User: What is the target, and where does the binder sit on it?

Reply: It is an HTH myb-type domain-containing protein from fabids, possibly just one domain of it. The binder, a nanobody, lies mainly along one helix. Everything said here about structures and binding comes from computation, not measurement.

User: Here is the target: MGSSRSRASATAKERLRWTQELHDRFVVAVNRLGGPDRATPKGILKGMKTMGISELSIYHVKSHLQKYRISKLIPESSTSKFLP

And the starting nanobody, numbered sequentially: QVQLQESGGGLVQAGGSLRLSCAAAGRTSSILEMGWFRQAPGKEREFVGTMEWSDGNTYYADSVKGRFIISRDNAKNTVYLQMNSLKPEDTAVYYCAALGARGGGFGGKIYWGQGTQVTVSS

A model of the two together, with the target as the first chain:
């Protein structure tokens, strides 16, 4: 019985709140691994654990990394109106 | 509970070198990692490099690898950034950061300095 269902009561998966401080540690972990395109969720999780974050799941990291990668595809305000 | 003070910024010509210092004060025994970020006008803050405090391992952004060297003085709770072969694109405010050990789970804290300006002229 491949119990994906251990009989443990249903465990609520708390939505992680990504505070600025938590995000900054995430950015450090990502950059240790060579940037958002090279960093893996598993590697990031390991790195964050060494930085004192121990109650973070792979799901939290994977979701945040996806959002972070997308944010890097959107250019900063492309205002070149002030070029002389 | 940790205060960080950067120093050593200034104006330097391209190809030159500059050394930044960041001294930590307060409850420094909980620091796990110290390092540097930078922010140029109109850009988001970017990672430069860090050092794990327990074993001295260092990590660098690709844009500075081979040119910047992080070192430390444990007796003074001070981390340094030696910046060599400077380019105009290295112009930014450089911020020291310290990552504290407190707060397993989501309670960990990052302390920031006030920043020091580095300007590299061509």
């Amino acid at each position: 019985m491949g119990s994906s269902r251990s009989r443990a009561s249903a465990t609520a998966k708390e939505r992680l709140r990504w505070t600025q401080e938590l995000h900054d540690r995430f950015v450090v972990a990502v950059n240790r691994l060579g940037g958002p395109d090279r960093a893996t969720p598993k590697g990031i999780l390991k790195g964050m654990k060494t930085m004192g974050i121990s109650e973070l799941s792979i799901y939290h990291v994977k979701s945040h990394l996806q959002k972070y990668r997308i944010s890097k595809l959107i250019p900063e305000s492309s205002t070149s109106k002030f070029l002389p | 509970q940790v205060q960080l003070q950067e120093s050593g910024g200034g104006l330097v010509q391209a190809g030159g070198s500059l050394r930044l210092s960041c001294a930590a004060a307060g409850r420094t025994s909980s620091i796990l990692e110290m390092g540097w970020f930078r922010q140029a006008p109109g850009k988001e803050r970017e990672f430069v490099g860090t050092m794990e405090w327990s074993d001295g391992n260092t990590y660098y952004a690709d844009s500075v690898k081979g040119r910047f060297i992080i070192s430390r003085d444990n007796a003074k709770n001070t981390v340094y950034l030696q910046m060599n072969s400077l380019k105009p694109e290295d112009t930014a405010v450089y911020y020291c950061a310290a990552l504290g050990a407190r707060g397993g789970g989501f309670g960990g804290k990052i302390y920031w300095g006030q920043g020091t300006q580095v300007t590299v002229s061509s």

What does the site offer?

Reply: The target helix presents acidic Glu21 and Asp24, basic Arg25 and Arg32, nonpolar Val28 and polar Asn31, with Met51 nearby. The starting nanobody is our baseline until a step improves on it.

User: Binder Ile110, in CDR3, packs against target Asp24 and Arg25. Does Ile110Gln make a better binder?

Reply: No, it is predicted to be poorer, with no reliable pose. A polar amide may cover the carbon portions of those side chains less well.

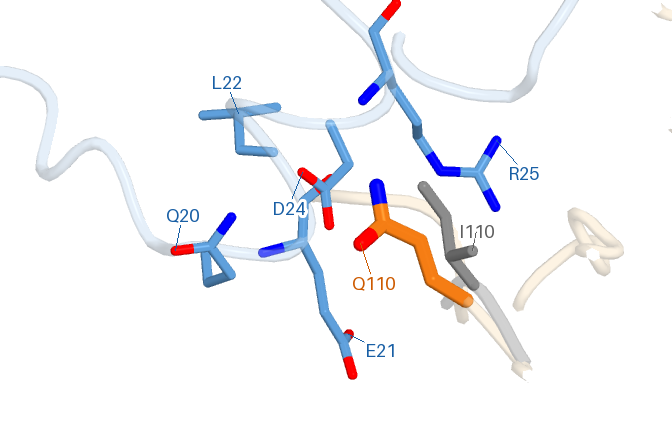
Ile110Gln on the earlier pose near target Asp24 and Arg25, with the old side chain gray, the new one orange and target residues blue. Throughout, dashed lines are the polar contacts of just the one model drawn; the discussion ignores those that don't recur across predictions.

User: Binder Gly104 only grazes target Gly52 and Ser54. How does Gly104His/Ile110Arg look?

Reply: Poor: predicted binding deteriorates, and the pose is uncertain. Arginine might be repelled by target Arg25, but the two changes cannot be separated.

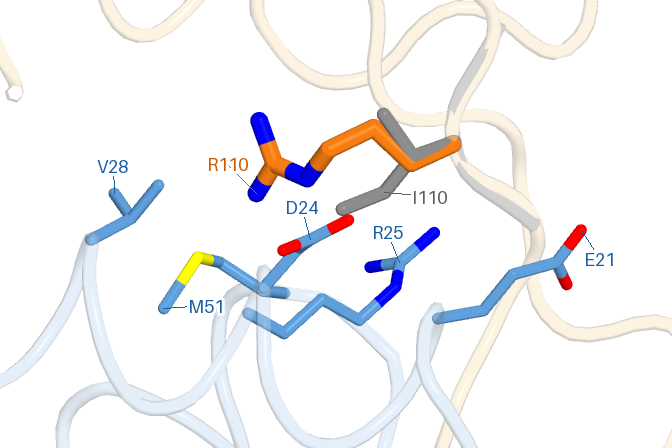
Ile110Arg on the earlier pose, near target Asp24 and Arg25.

User: Binder Glu52, in CDR2, lies against target Arg32 and forms a salt bridge with it. Does binding drop with Glu52Asp?

Reply: No, predicted binding holds steady, so the baseline stays. The shorter acid loses the packing but keeps the bridge, which may be what matters. Elsewhere, binder Phe47 meets target Val28, and binder Gly108 gains a backbone hydrogen bond to Arg25.

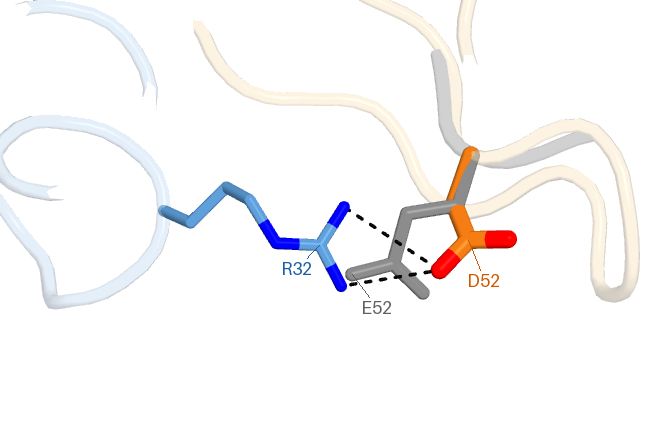
Glu52Asp beside target Arg32, with the old binder laid onto the new pose.

User: Binder Gly105 makes a backbone hydrogen bond to target Ser54. Is Gly105Asn a poorer binder?

Reply: No, it is predicted to be equivalent and is not kept. Its pose is too uncertain to say whether that bond survives.

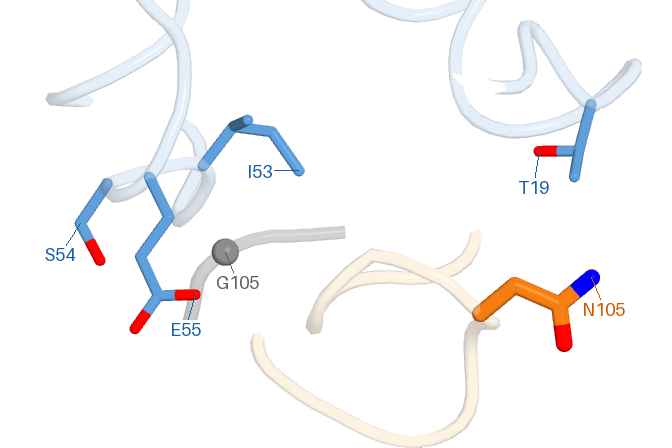
Gly105Asn on the earlier pose, near target Ser54 and Glu55.

User: Binder Leu99 rests on target Met51, while binder Gly103 just brushes target Gly52. Does Leu99Gln/Gly103Phe bind better or worse?

Reply: Worse, by prediction, with no dependable pose. Losing a nonpolar contact or crowding the loop could each be responsible.

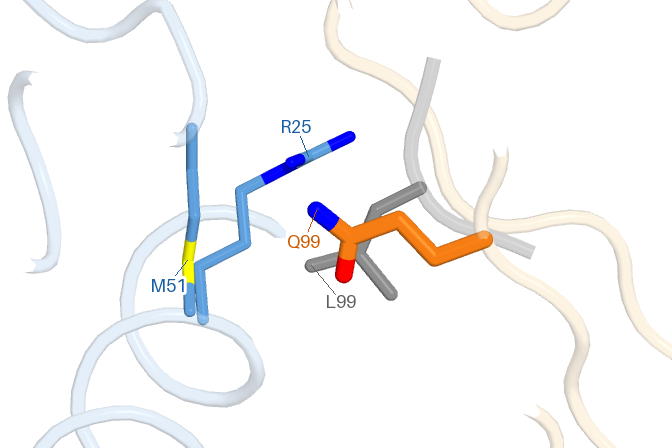
Leu99Gln near target Arg25 and Met51.

User: Back to binder Ile110, against target Asp24 and Arg25. What is Ile110His likely to do to binding?

Reply: Likely diminish it, and the model settles on no clear pose. As with glutamine, a polar side chain seems a poor substitute here.

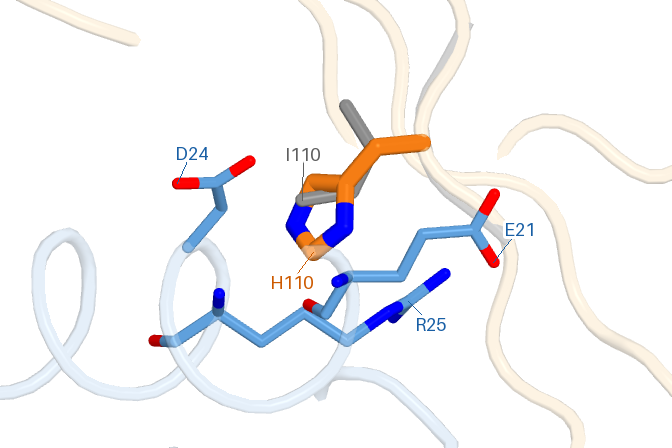
Ile110His on the earlier pose, near target Glu21, Asp24 and Arg25.

User: Leu99Phe replaces the binder leucine touching target Met51. Is that a better binder?

Reply: Yes, it is predicted to be better and becomes the baseline. Phe99 contacts target Asp24, Arg25 and Val28, and binder Gly108 gains a backbone hydrogen bond to Arg25. The broad ring probably covers more of the helix than leucine can.

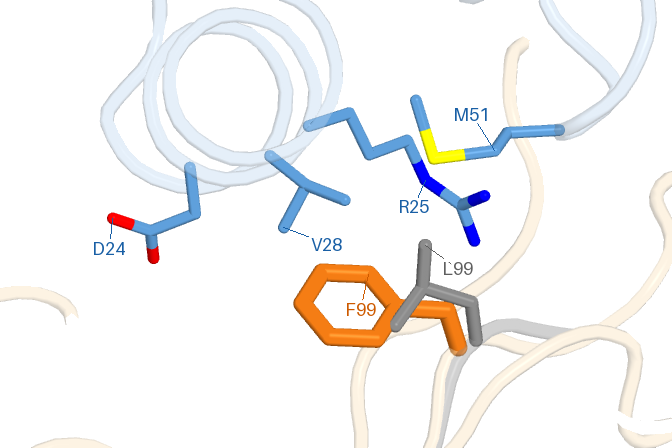
Leu99Phe among target Asp24, Arg25, Val28 and Met51.

User: Binder Ile110 now touches target Glu21, Asp24 and Arg25. How does Ile110Phe look?

Reply: Poor, as predicted binding weakens. The ring keeps Asp24 and Arg25 but loses Glu21, perhaps fitting awkwardly in this pose.

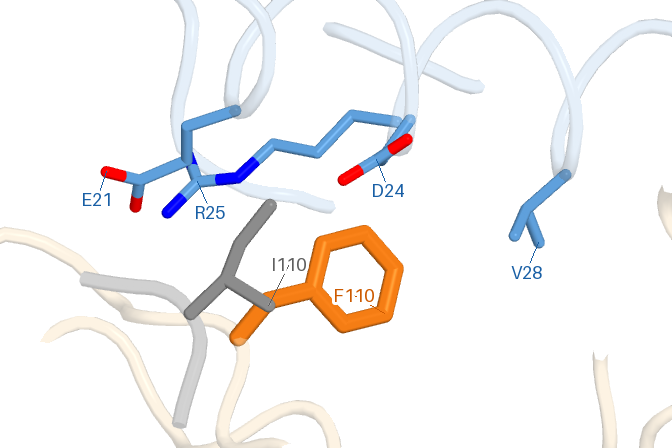
Ile110Phe among target Glu21, Asp24, Arg25 and Val28.

User: Binder Glu52 still packs and pairs with target Arg32. On this baseline, does Glu52Asp lower binding?

Reply: No, computed binding stays level, and the change is not kept. Again the packing goes and the salt bridge remains, suggesting either acid serves in this pose.

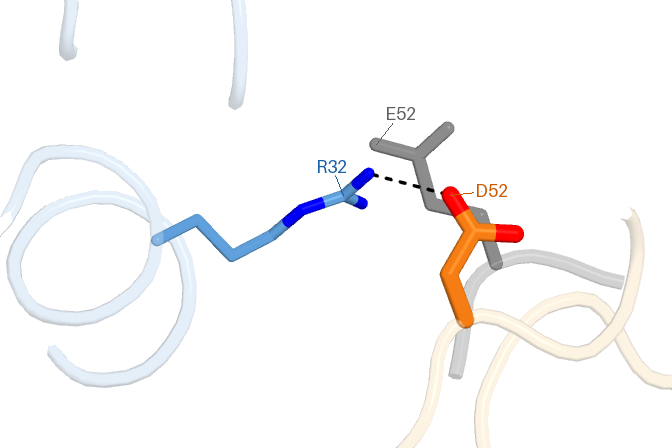
Glu52Asp beside target Arg32.

User: Binder Tyr59, in CDR2, also lies against target Arg32. Is Tyr59Asp a poorer binder?

Reply: Yes, far poorer in the prediction, with no trustworthy pose. An acid could pair with arginine, but apparently cannot replace the ring's broad surface.

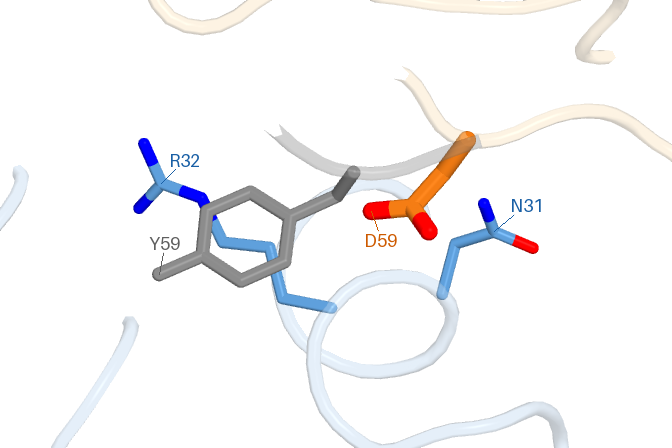
Tyr59Asp near target Asn31 and Arg32.

User: Binder Glu33, in CDR1, forms a salt bridge with target Arg32. Does Glu33Lys leave binding better or worse?

Reply: Far worse, the prediction says, and the pose is unresolved. Reversing the charge presumably turns attraction into repulsion.

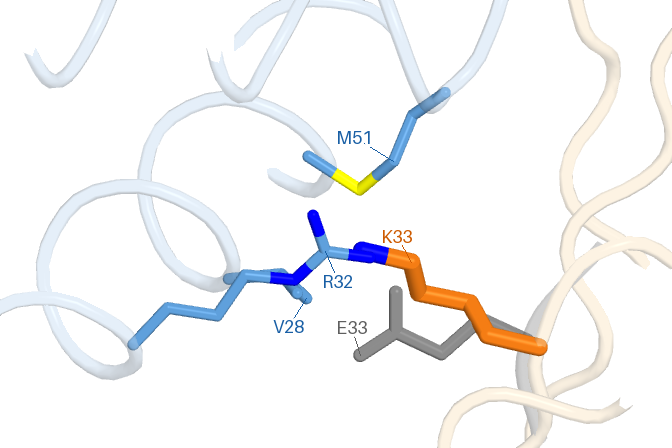
Glu33Lys on the earlier pose, near target Val28 and Arg32.

User: Binder Gly100 makes a backbone hydrogen bond to target Arg25, and binder Ile110 contacts Glu21, Asp24 and Arg25. What is Gly100Ala/Ile110Phe likely to do to binding?

Reply: Likely enhance it, so both changes join the baseline. The pose shifts. Phe110 lies against target Asp24, Arg25 and Val28, and makes a backbone hydrogen bond to Glu21. Binder Phe99 trades Val28 for target Thr50, and binder Gly108 bonds to Thr50 backbone to backbone.

Ala100 has no steady target contact, yet Ile110Phe without it is predicted to hurt. Alanine, less flexible than glycine, may shape the loop so the ring fits. Its effect alone is untested.

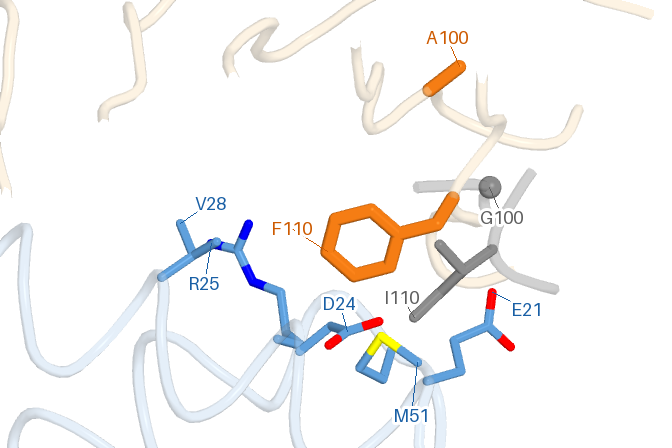
Gly100Ala/Ile110Phe near target Glu21, Asp24, Arg25 and Val28.

User: Gly108Arg/Phe110Arg replaces the binder glycine bonded to target Thr50 and the ring lying on the helix. Is it a better binder?

Reply: No, it is predicted to be much poorer and cannot be placed with confidence. Added positive charge near target Arg25, loss of the ring or a disturbed loop could all contribute.

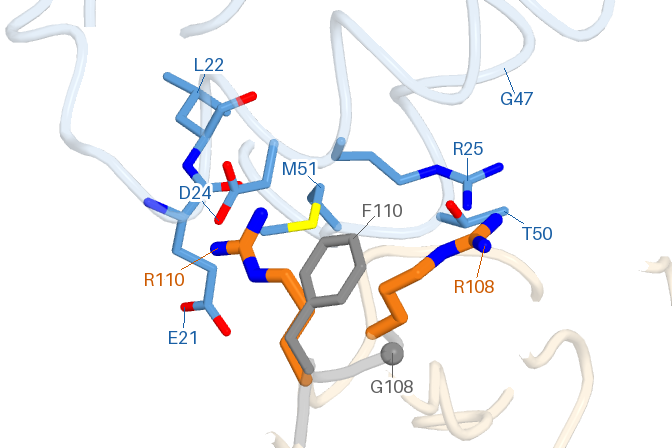
Gly108Arg/Phe110Arg on the earlier pose, near target Asp24, Arg25 and Thr50.

User: Binder Phe110 covers target Asp24, Arg25 and Val28 and bonds to Glu21. How does Phe110Leu look?

Reply: Very poor: predicted binding falls sharply, leaving no clear pose. With Ala100 present, nonpolar character seems insufficient, and the ring's size or flatness probably matters.

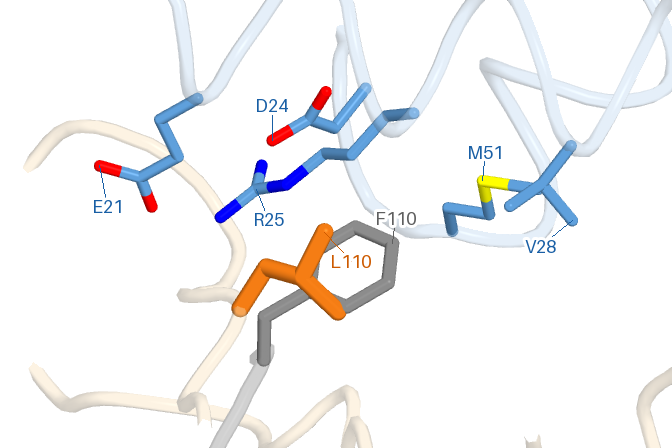
Phe110Leu among target Glu21, Asp24, Arg25 and Val28.

User: Binder Tyr59 still rests on target Arg32. Does binding drop with Tyr59Arg?

Reply: Yes, predicted binding drops steeply, and the pose is uncertain. Like charges may repel, but since aspartate also fares badly, losing the ring is the simpler explanation.

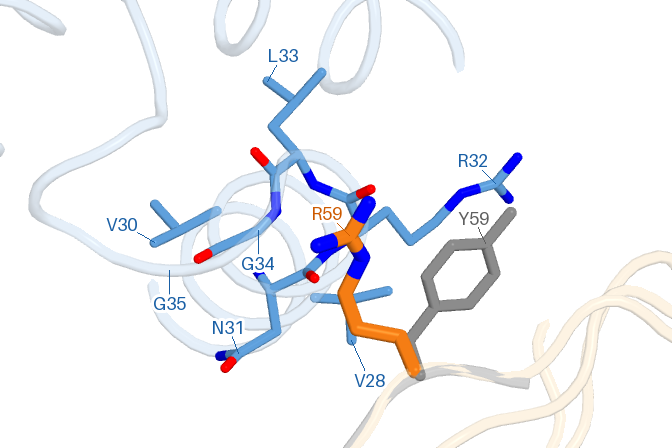
Tyr59Arg on the earlier pose, near target Asn31 and Arg32.

User: Binder Glu52 now has only its salt bridge to target Arg32. Is Glu52Asp a poorer binder here?

Reply: No, it is predicted to be better and enters the baseline. Asp52 keeps the bridge and also packs against Arg32. The shifted pose may suit a shorter acid, which would explain why the same change is neutral on earlier baselines.

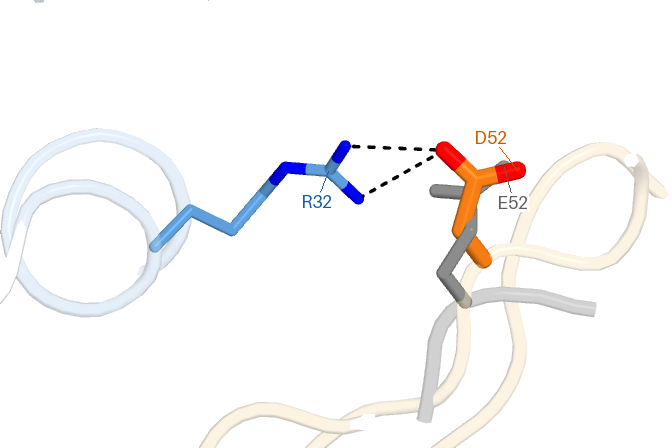
Glu52Asp next to target Arg32.

User: Binder Asp52 packs and pairs with target Arg32, and binder Phe99 touches target Arg25, Thr50 and Met51. Does Asp52Glu/Phe99Leu bind better or worse?

Reply: Far worse by prediction, with no reliable pose. It undoes two earlier gains, so both reversals may contribute, in unknown shares.

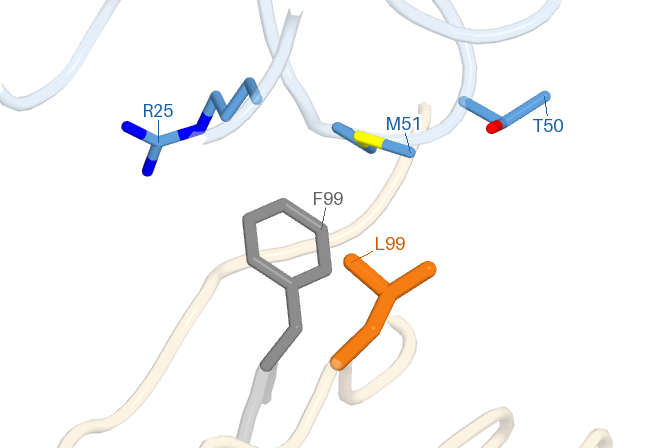
Phe99Leu near target Arg25, Thr50 and Met51.

User: Which design is best overall?

Reply: The one carrying Glu52Asp/Leu99Phe/Gly100Ala/Ile110Phe. It is predicted to bind far better than the start, with moderate confidence in the modelled interface.

Its sequence is: QVQLQESGGGLVQAGGSLRLSCAAAGRTSSILEMGWFRQAPGKEREFVGTMDWSDGNTYYADSVKGRFIISRDNAKNTVYLQMNSLKPEDTAVYYCAAFAARGGGFGGKFYWGQGTQVTVSS

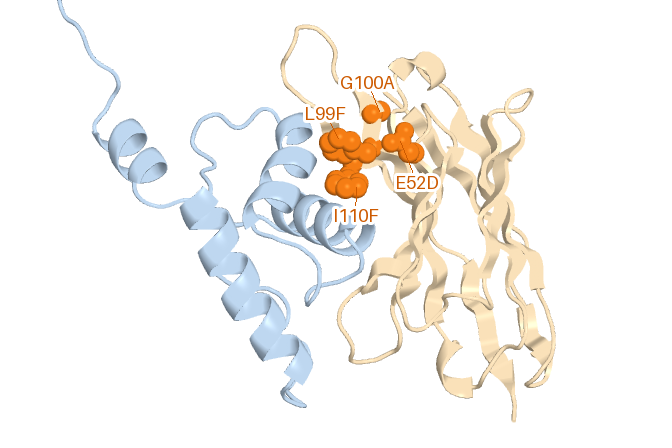
The final complex, with the target pale blue, the binder pale orange and side chains that differ from the start as orange spheres.

User: So what does this target want from a binder?

Reply: The predictions favor acids and a ring around target Arg32. Binder Glu33 forms salt bridges to both Arg32 and Arg25, the short Asp52 pairs with Arg32, and Tyr59 lies against it.

They also favor two aromatic side chains in CDR3: Phe99 against target Arg25, Thr50 and Met51, and Phe110 across Glu21, Asp24, Arg25 and Val28. Phe110 helps only in the company of Ala100, and binder Gly108 supplies a backbone bond to Thr50.

The framework adds contacts that no step tests. Binder Phe37 and Phe47 cover target Val28, binder Arg45 and Trp112 meet Asp24, and binder Glu44 reaches target Lys81 and Phe82.

The predictions argue against a positive charge at binder position 33, either charge in place of Tyr59, polar side chains at 110, and shrinking either CDR3 ring to leucine.